A VHH nanobody against a bacterial DUF1987 domain-containing protein

The target is a DUF1987 domain-containing protein from bacteria, possibly one domain of it: MDNLDITATETTPEIKFDFSNHHFLFGGESYPEHSDEFYRPILESIQQYSQNDSNEPATFVFKLTYFNSSSARVLMKLFELIDEMGENREINVEWHYHEEDDTMEEFGEDFSDDIENANFKLMSYSDD
The starting binder is a VHH nanobody, numbered sequentially along the chain: EVQLVESGGGLVQAGGSLRLSCVASGITISNHFMAWYRQPPGNERDWVATIQGSNILYADSVKGRFTVSRDNAKNTLYLQMNSLEPEDTATYYCWDVQHAIWGQGTLVTVSS

Predicted complex (target, then binder):
Amino acid sequence: MDNLDITATETTPEIKFDFSNHHFLFGGESYPEHSDEFYRPILESIQQYSQNDSNEPATFVFKLTYFNSSSARVLMKLFELIDEMGENREINVEWHYHEEDDTMEEFGEDFSDDIENANFKLMSYSDD
Amino acid sequence: EVQLVESGGGLVQAGGSLRLSCVASGITISNHFMAWYRQPPGNERDWVATIQGSNILYADSVKGRFTVSRDNAKNTLYLQMNSLEPEDTATYYCWDVQHAIWGQGTLVTVSS
Repeated sequence: MDNLDITATETTPEIKFDFSNHHFLFGGESYPEHSDEFYRPILESIQQYSQNDSNEPATFVFKLTYFNSSSARVLMKLFELIDEMGENREINVEWHYHEEDDTMEEFGEDFSDDIENANFKLMSYSDD
Repeated sequence: EVQLVESGGGLVQAGGSLRLSCVASGITISNHFMAWYRQPPGNERDWVATIQGSNILYADSVKGRFTVSRDNAKNTLYLQMNSLEPEDTATYYCWDVQHAIWGQGTLVTVSS
């Protein structure tokens, strides 16, 4: 699969998928006007990746600083796909949040609670 | 000033073929992550196909019947639709994922 590289806009996140190295990055803010239509092709790419017979560990990195409710619904679907992959494969999830952002930390904790088959790590950062 | 314009829709009998075009102006769509969607009458938009680099994905309902291609020199995305069925009746839209923009749509009606 060819790598996917979507540059962030004011309302959509940066998306960088390196399929050959099994690394998947989501960064920035997410409040697209058409969340389902923006994310559907991206989710279909992950679904295609999951159907490949690879035993290599995969890493999903989330460096989101904001997301609206429609993006949250997409993240729930994405974490379901990630958890399913983890049934047969090592999956690592990194949830990065600013140390002062209690809301983003709480979202990470909530998503982590629903994951059974992946190594979910919450990782705080600071500005300086 | 930035537009995607779909064309090539029309009335066709079941089993027939159509080729849709999506022409971009004000932006270059070479190498863009692009998609085709369709909206059946009275329903929500459904994903049809995605093209990203050499990677092309299709919804199960259209696999083997529809083909996506592009012509970078004409700044155009295509959807070749073969073996059309009445269930394919919809307004078809192209979507530039990179810029989060839609075209205006082109209506395809498949009669039995």
Every structure here is computed, and every change in binding is a prediction that no experiment has tested.

1. The first mutant carries four mutations: F to L at position 33 in CDR1, and T to V at position 50, S to F at position 54 and N to D at position 55, all in CDR2. In the starting binder, F33 lies against target L4, I6, P41 and I42, and T50 against target P41. S54 hydrogen-bonds to target D2 through both backbone and side chain, while N55 only grazes M1 and D2. The mutant should bind the target far less avidly than the current lead, which stands. No reliable placement emerges, so the new contacts are unknown. One plausible factor is that S54F gives up a polar partner for D2, but the four changes cannot be separated.

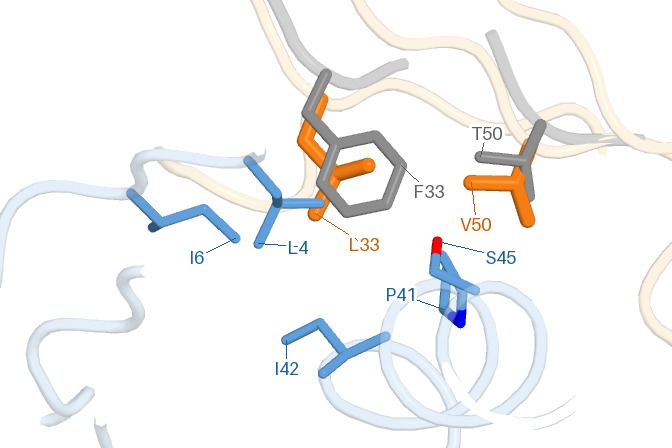
F to L at position 33 and T to V at position 50, laid onto the earlier pose near target L4, I6, P41 and I42, with old side chains gray, new ones orange and target residues blue. Dashes in these pictures mark polar contacts in a single prediction; the discussion ignores those that don't recur across predictions.

2. This mutant has one mutation, N to V at position 55 in CDR2. The asparagine makes only slight contact with target M1 and D2. The mutation seems to hurt binding badly, by prediction, and the lead is kept. The model finds no dependable pose for it. Valine cannot offer the polar group that asparagine holds near the charged D2, which may matter, though such light contacts do not account for so large a drop.

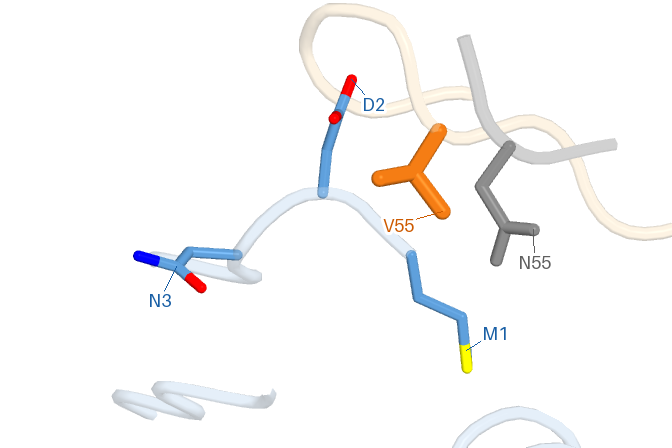
N to V at position 55, near target M1, D2 and N3.

3. Two CDR2 mutations come together: Q to E at position 52 and L to H at position 57. Q52 hydrogen-bonds to the backbone of target D2 and N3 and touches D2 and L4; L57 rests on target E44 and Q48. For this mutant, binding to the target probably deteriorates sharply, so the lead does not change. Its binding pose is left unresolved. Glutamate brings a negative charge towards the acidic D2, a likely source of repulsion, but the histidine change could share the blame.

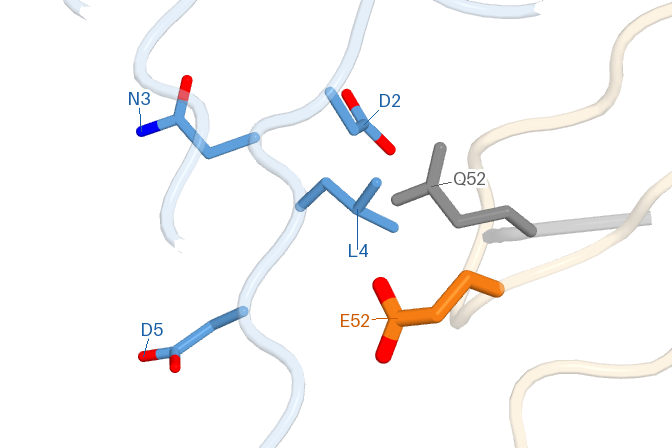
Q to E at position 52, near target D2, N3, L4 and D5.

4. The next mutant combines F to I at position 33 in CDR1, N to L at position 55 and L to A at position 57 in CDR2, and V to A at position 97 in CDR3. F33 covers target L4, I6, P41 and I42; N55 grazes M1 and D2; L57 sits on E44 and Q48; V97 meets F38 and P41. Once these four are in the sequence, affinity is predicted to be far lower, and the lead remains. No trustworthy interface can be read from the model. Three of the changes shrink hydrophobic side chains, which probably costs buried surface, though none can be singled out.

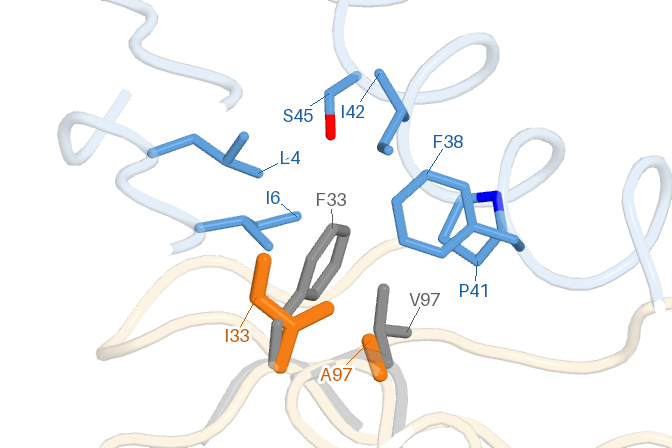
F to I at position 33 and V to A at position 97, laid onto the earlier pose near target L4, I6, F38, P41 and I42.

5. Here the mutations are T to E at position 50, G to E at position 53 and S to T at position 54 in CDR2, with Q to P at position 98 in CDR3. T50 touches target P41, G53 lies close to D2, S54 hydrogen-bonds to D2, and Q98 rests on I6. For this mutant, affinity for the target is predicted to fall steeply relative to the current lead, which holds its place. The new arrangement is too uncertain to describe. Two added glutamates face a surface that includes D2 and E44, so charge repulsion is a fair suspicion, but not an isolated cause.

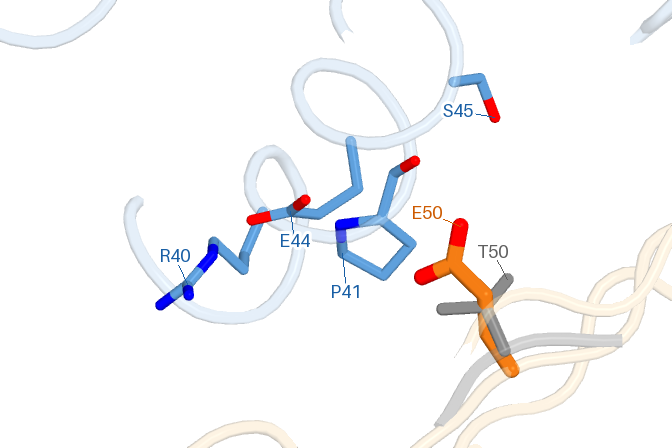
T to E at position 50, laid onto the earlier pose near target R40, P41, E44 and S45.

6. A single mutation follows, Q to Y at position 52 in CDR2. The glutamine hydrogen-bonds to the backbone of target D2 and N3 and touches D2 and L4. The mutant should bind the target far less avidly than the current lead, according to the model, and is set aside. Its contacts cannot be stated with confidence. Tyrosine is bulkier and lacks the amide group of glutamine, so it probably cannot replace those hydrogen bonds in the same space.

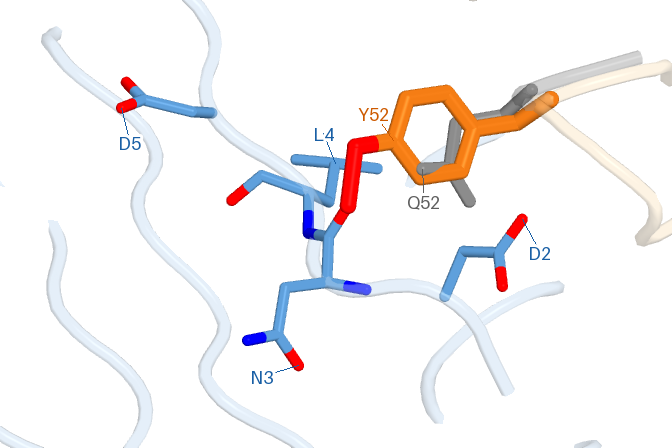
Q to Y at position 52, near target D2, N3, L4 and D5.

7. This mutant changes Q to N at position 98 in CDR3. The glutamine rests on target I6. The mutation seems to help binding greatly, by prediction, and the mutant becomes the current lead. The asparagine makes only light contact with target D5, I6, T7 and T9. It keeps the amide on a shorter side chain, which may suit this mixed polar and hydrophobic spot, but the contacts do not explain a gain of that size.

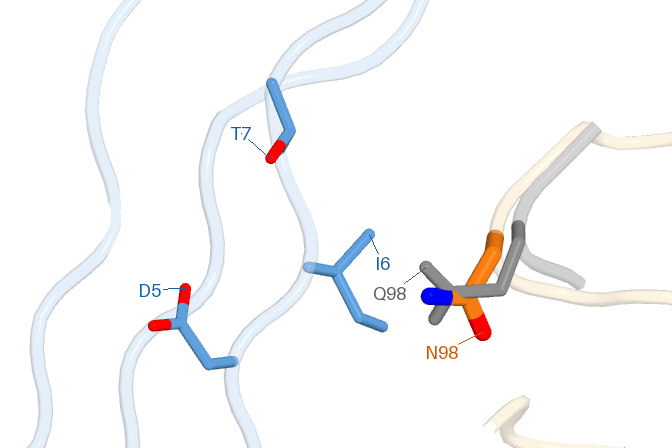
Q to N at position 98, near target D5, I6 and T7.

8. On the new lead, L becomes I at position 57 in CDR2. The leucine lies against target E44 and Q48. For this mutant, binding to the target probably persists unchanged, and the lead is retained. Isoleucine touches the same two residues, and the neighbouring N55 gains a hydrogen bond to Q48. The two side chains are alike in size and greasiness, which likely explains the even result.

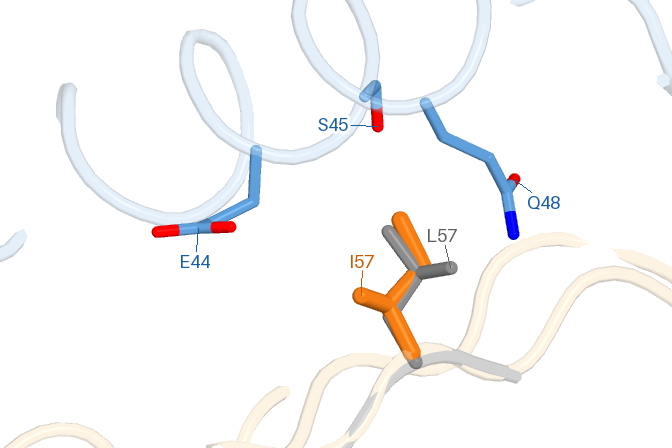
L to I at position 57, near target E44, S45 and Q48.

9. Four CDR2 mutations arrive at once: T to L at position 50, Q to N at position 52, N to L at position 55 and L to N at position 57. In the lead, T50 touches target P41, Q52 hydrogen-bonds to the backbone of D2 and N3 and touches L4, N55 leans on M1, and L57 covers E44 and Q48. Once all four are in the sequence, affinity is predicted to be much lower, and the lead stays. No settled pose results. Positions 55 and 57 exchange polar for hydrophobic character and the reverse, a probable mismatch, but the effects remain entangled.

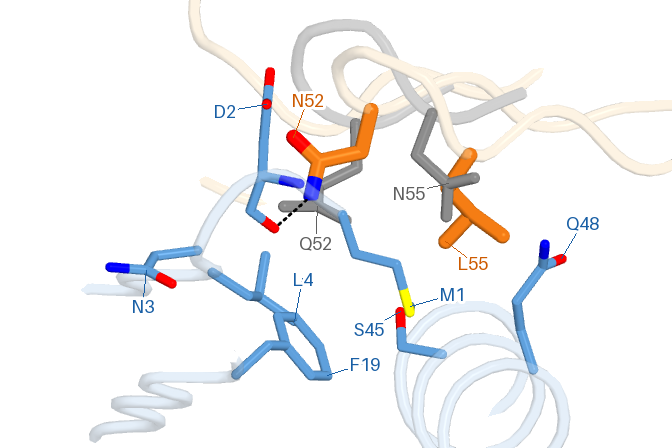
Q to N at position 52 and N to L at position 55, near target M1, D2, N3, L4 and Q48.

10. Now Q to N at position 52 is tried alone. The glutamine hydrogen-bonds to the backbone of target D2 and N3 and touches L4. For this mutant, predicted affinity stays level with that of the current lead, which is not replaced. The asparagine still bonds to the backbone of N3 and touches L4, though the bond to D2 is gone. Keeping an amide probably preserves most of what this position provides.

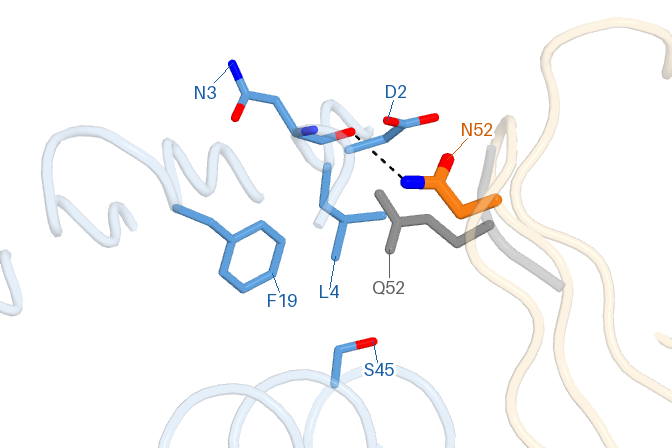
Q to N at position 52, near target D2, N3 and L4.

11. In CDR1, F becomes N at position 33. The phenylalanine lies against target L4, P41 and I42. The mutant should bind the target far less avidly than the current lead, by prediction, and is not carried forward. The model offers no firm pose. A small polar side chain is a poor match for this hydrophobic patch, which probably explains much of the loss.

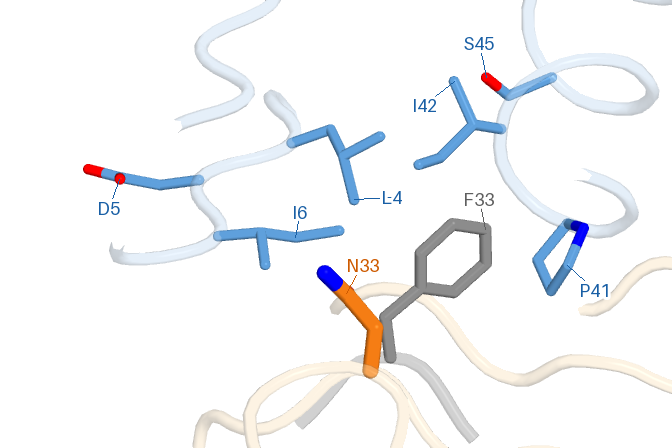
F to N at position 33, near target L4, I6, P41 and I42.

12. This mutant pairs F to L at position 33 in CDR1 with Q to Y at position 52 in CDR2. F33 touches target L4, P41 and I42; Q52 hydrogen-bonds to the backbone of D2 and N3 and touches L4. Together the mutations seem to hurt binding severely in the prediction, and the lead is unchanged. L33 meets L4, I6 and P41, while Y52 spreads over D2, N3, L4 and F19 and bonds to the backbone of N3. These contacts look ample, so they do not explain the loss.

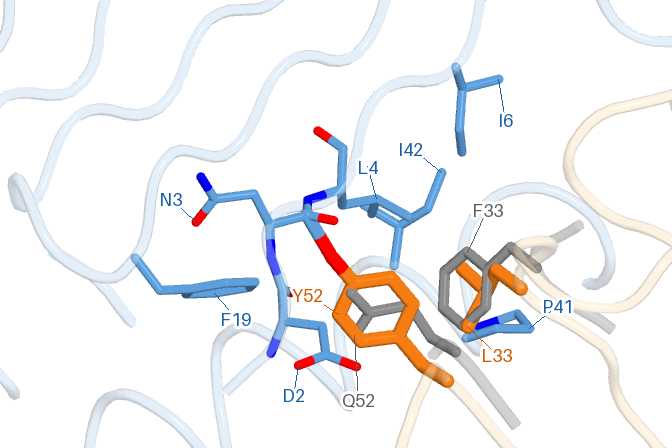
F to L at position 33 and Q to Y at position 52, near target D2, N3, L4, F19 and P41.

13. Four mutations are combined: F to L at position 33 in CDR1, I to T at position 56 and L to I at position 57 in CDR2, and A to Q at position 100 in CDR3. F33 touches target L4, P41 and I42, I56 has no steady contact, L57 covers E44 and Q48, and A100 grazes T12 and F38. For this mutant, binding to the target probably improves greatly, and it becomes the current lead. L33 meets L4, I6 and P41; the backbone of T56 hydrogen-bonds to Q48; I57 adds S45 to its contacts; Q100 lies on T12 and F38. N55 also bonds to Q48, while W95 loses F38. The longer Q100 may cover more surface, but the gain belongs to the group.

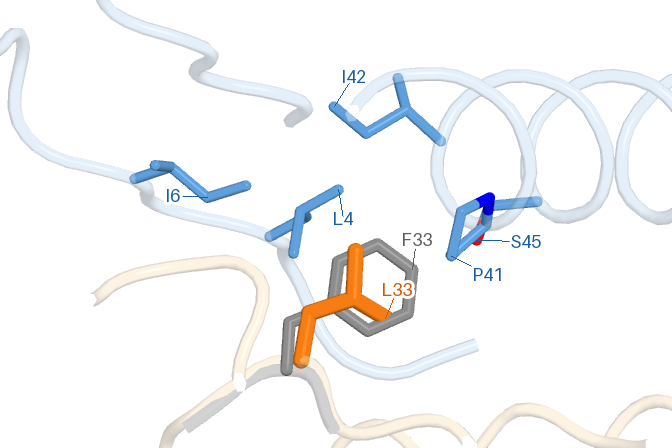
F to L at position 33, near target L4, I6, P41 and I42.

14. Two mutations are added to this lead: Q to N at position 52 in CDR2 and H to T at position 99 in CDR3. Q52 hydrogen-bonds to the backbone of target N3 and touches L4; H99 has no steady contact. Once both are in the sequence, affinity is predicted to be higher, and the mutant becomes the current lead. N52 bonds to the backbone of both D2 and N3, and T99 still touches nothing steadily. The extra polar contact may contribute, but the share due to each mutation is unresolved.

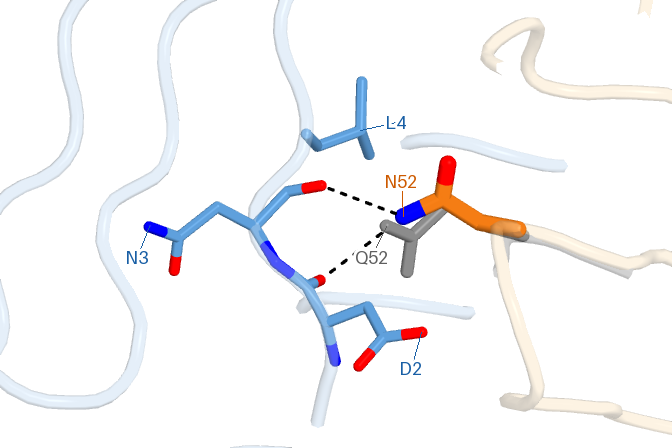
Q to N at position 52, near target D2, N3 and L4.

15. At position 53 in CDR2, G becomes L. The glycine only brushes target D2. For this mutant, predicted affinity stays about level with that of the current lead, which is kept. L53 rests on D2, and N55 moves its contact from M1 to D2, adding a backbone hydrogen bond there. The gains and losses probably offset each other.

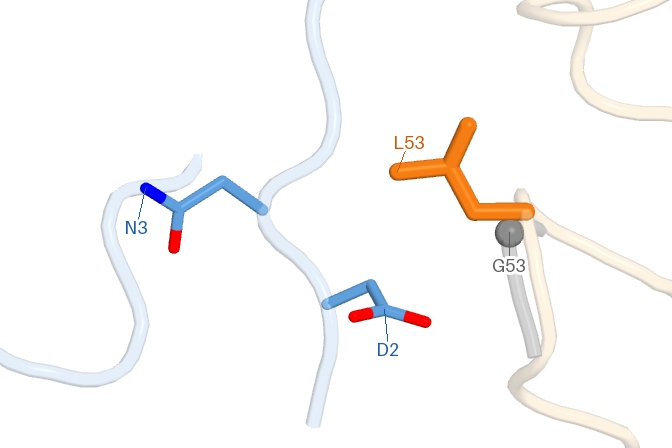
G to L at position 53, near target D2 and N3.

16. This mutant combines A to D at position 35 in CDR1 with T to I at position 50, N to S at position 52 and S to N at position 54 in CDR2. A35 grazes target P41 and T50 touches it; N52 hydrogen-bonds to the backbone of D2 and N3; S54 bonds to D2 through backbone and side chain. The mutant should bind the target far less avidly than the current lead, the model suggests, and the lead survives. No credible pose is available. Placing a charged aspartate near P41 is a likely penalty, but the other three changes may matter as much.

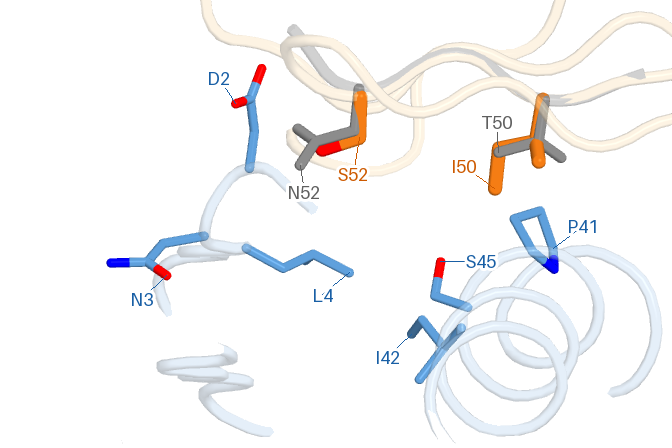
N to S at position 52 and T to I at position 50, laid onto the earlier pose near target D2, N3, L4 and P41.

17. G to E at position 53 in CDR2 is tested alone. The glycine sits close to target D2 with little contact. The mutation seems to hurt binding strongly, by prediction, and the lead is unchanged. E53 finds no steady partner and the whole pose shifts: L33 leaves L4 and P41 for T9, W47 trades R40 for P41, and the backbone of R45 hydrogen-bonds to R40. Repulsion between glutamate and the acidic D2 is a plausible cause.

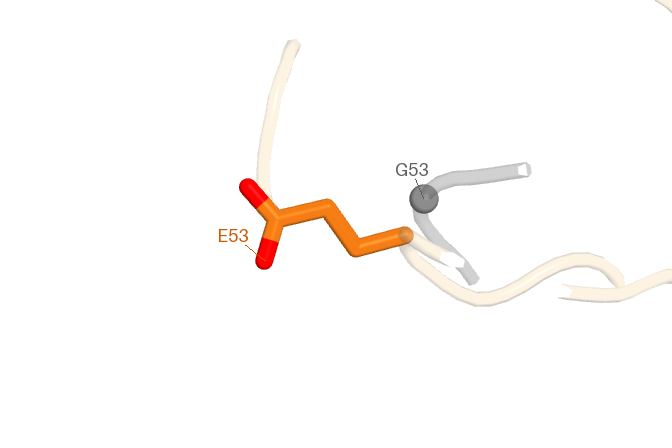
G to E at position 53, with the old binder laid onto the new pose and no target residue close enough to be drawn.

The best design overall is the mutant from trial 14, predicted to bind far better than the starting binder: EVQLVESGGGLVQAGGSLRLSCVASGITISNHLMAWYRQPPGNERDWVATINGSNTIYADSVKGRFTVSRDNAKNTLYLQMNSLEPEDTATYYCWDVNTQIWGQGTLVTVSS

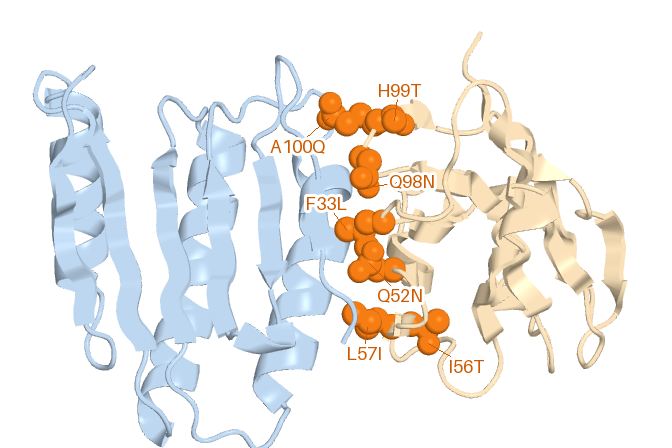
The whole final complex, with the target pale blue, the binder pale orange and the side chains that differ from the start shown as orange spheres.

What this target wants from a binder, as the predictions favor it, is a hydrophobic centre edged by polar contacts. Position 33 needs a sizeable hydrophobic side chain against target L4, I6, P41 and I42: asparagine fails there alone, while leucine appears in the best design but was never tested by itself. Position 57 suits leucine or isoleucine over E44 and Q48; alanine, histidine and asparagine appear only in losing groups.

Position 52 favors an amide side chain that reaches the backbone of D2 and N3. Asparagine matches glutamine when tested alone, whereas tyrosine loses both alone and beside L33. Position 55 favors asparagine over valine, and position 98 favors asparagine over glutamine. Position 53 tolerates glycine or leucine but not glutamate, so added negative charge near D2 is best avoided.

Other lessons are weaker. T50, S54 and V97 hold useful contacts, yet their replacements were tried only in groups. T56, T99 and Q100 also arrived in company, so their separate value is open. Y37, W47, W95 and W102 line the interface near E37 and R40, but were never varied; keeping them is a cautious choice, not a tested rule.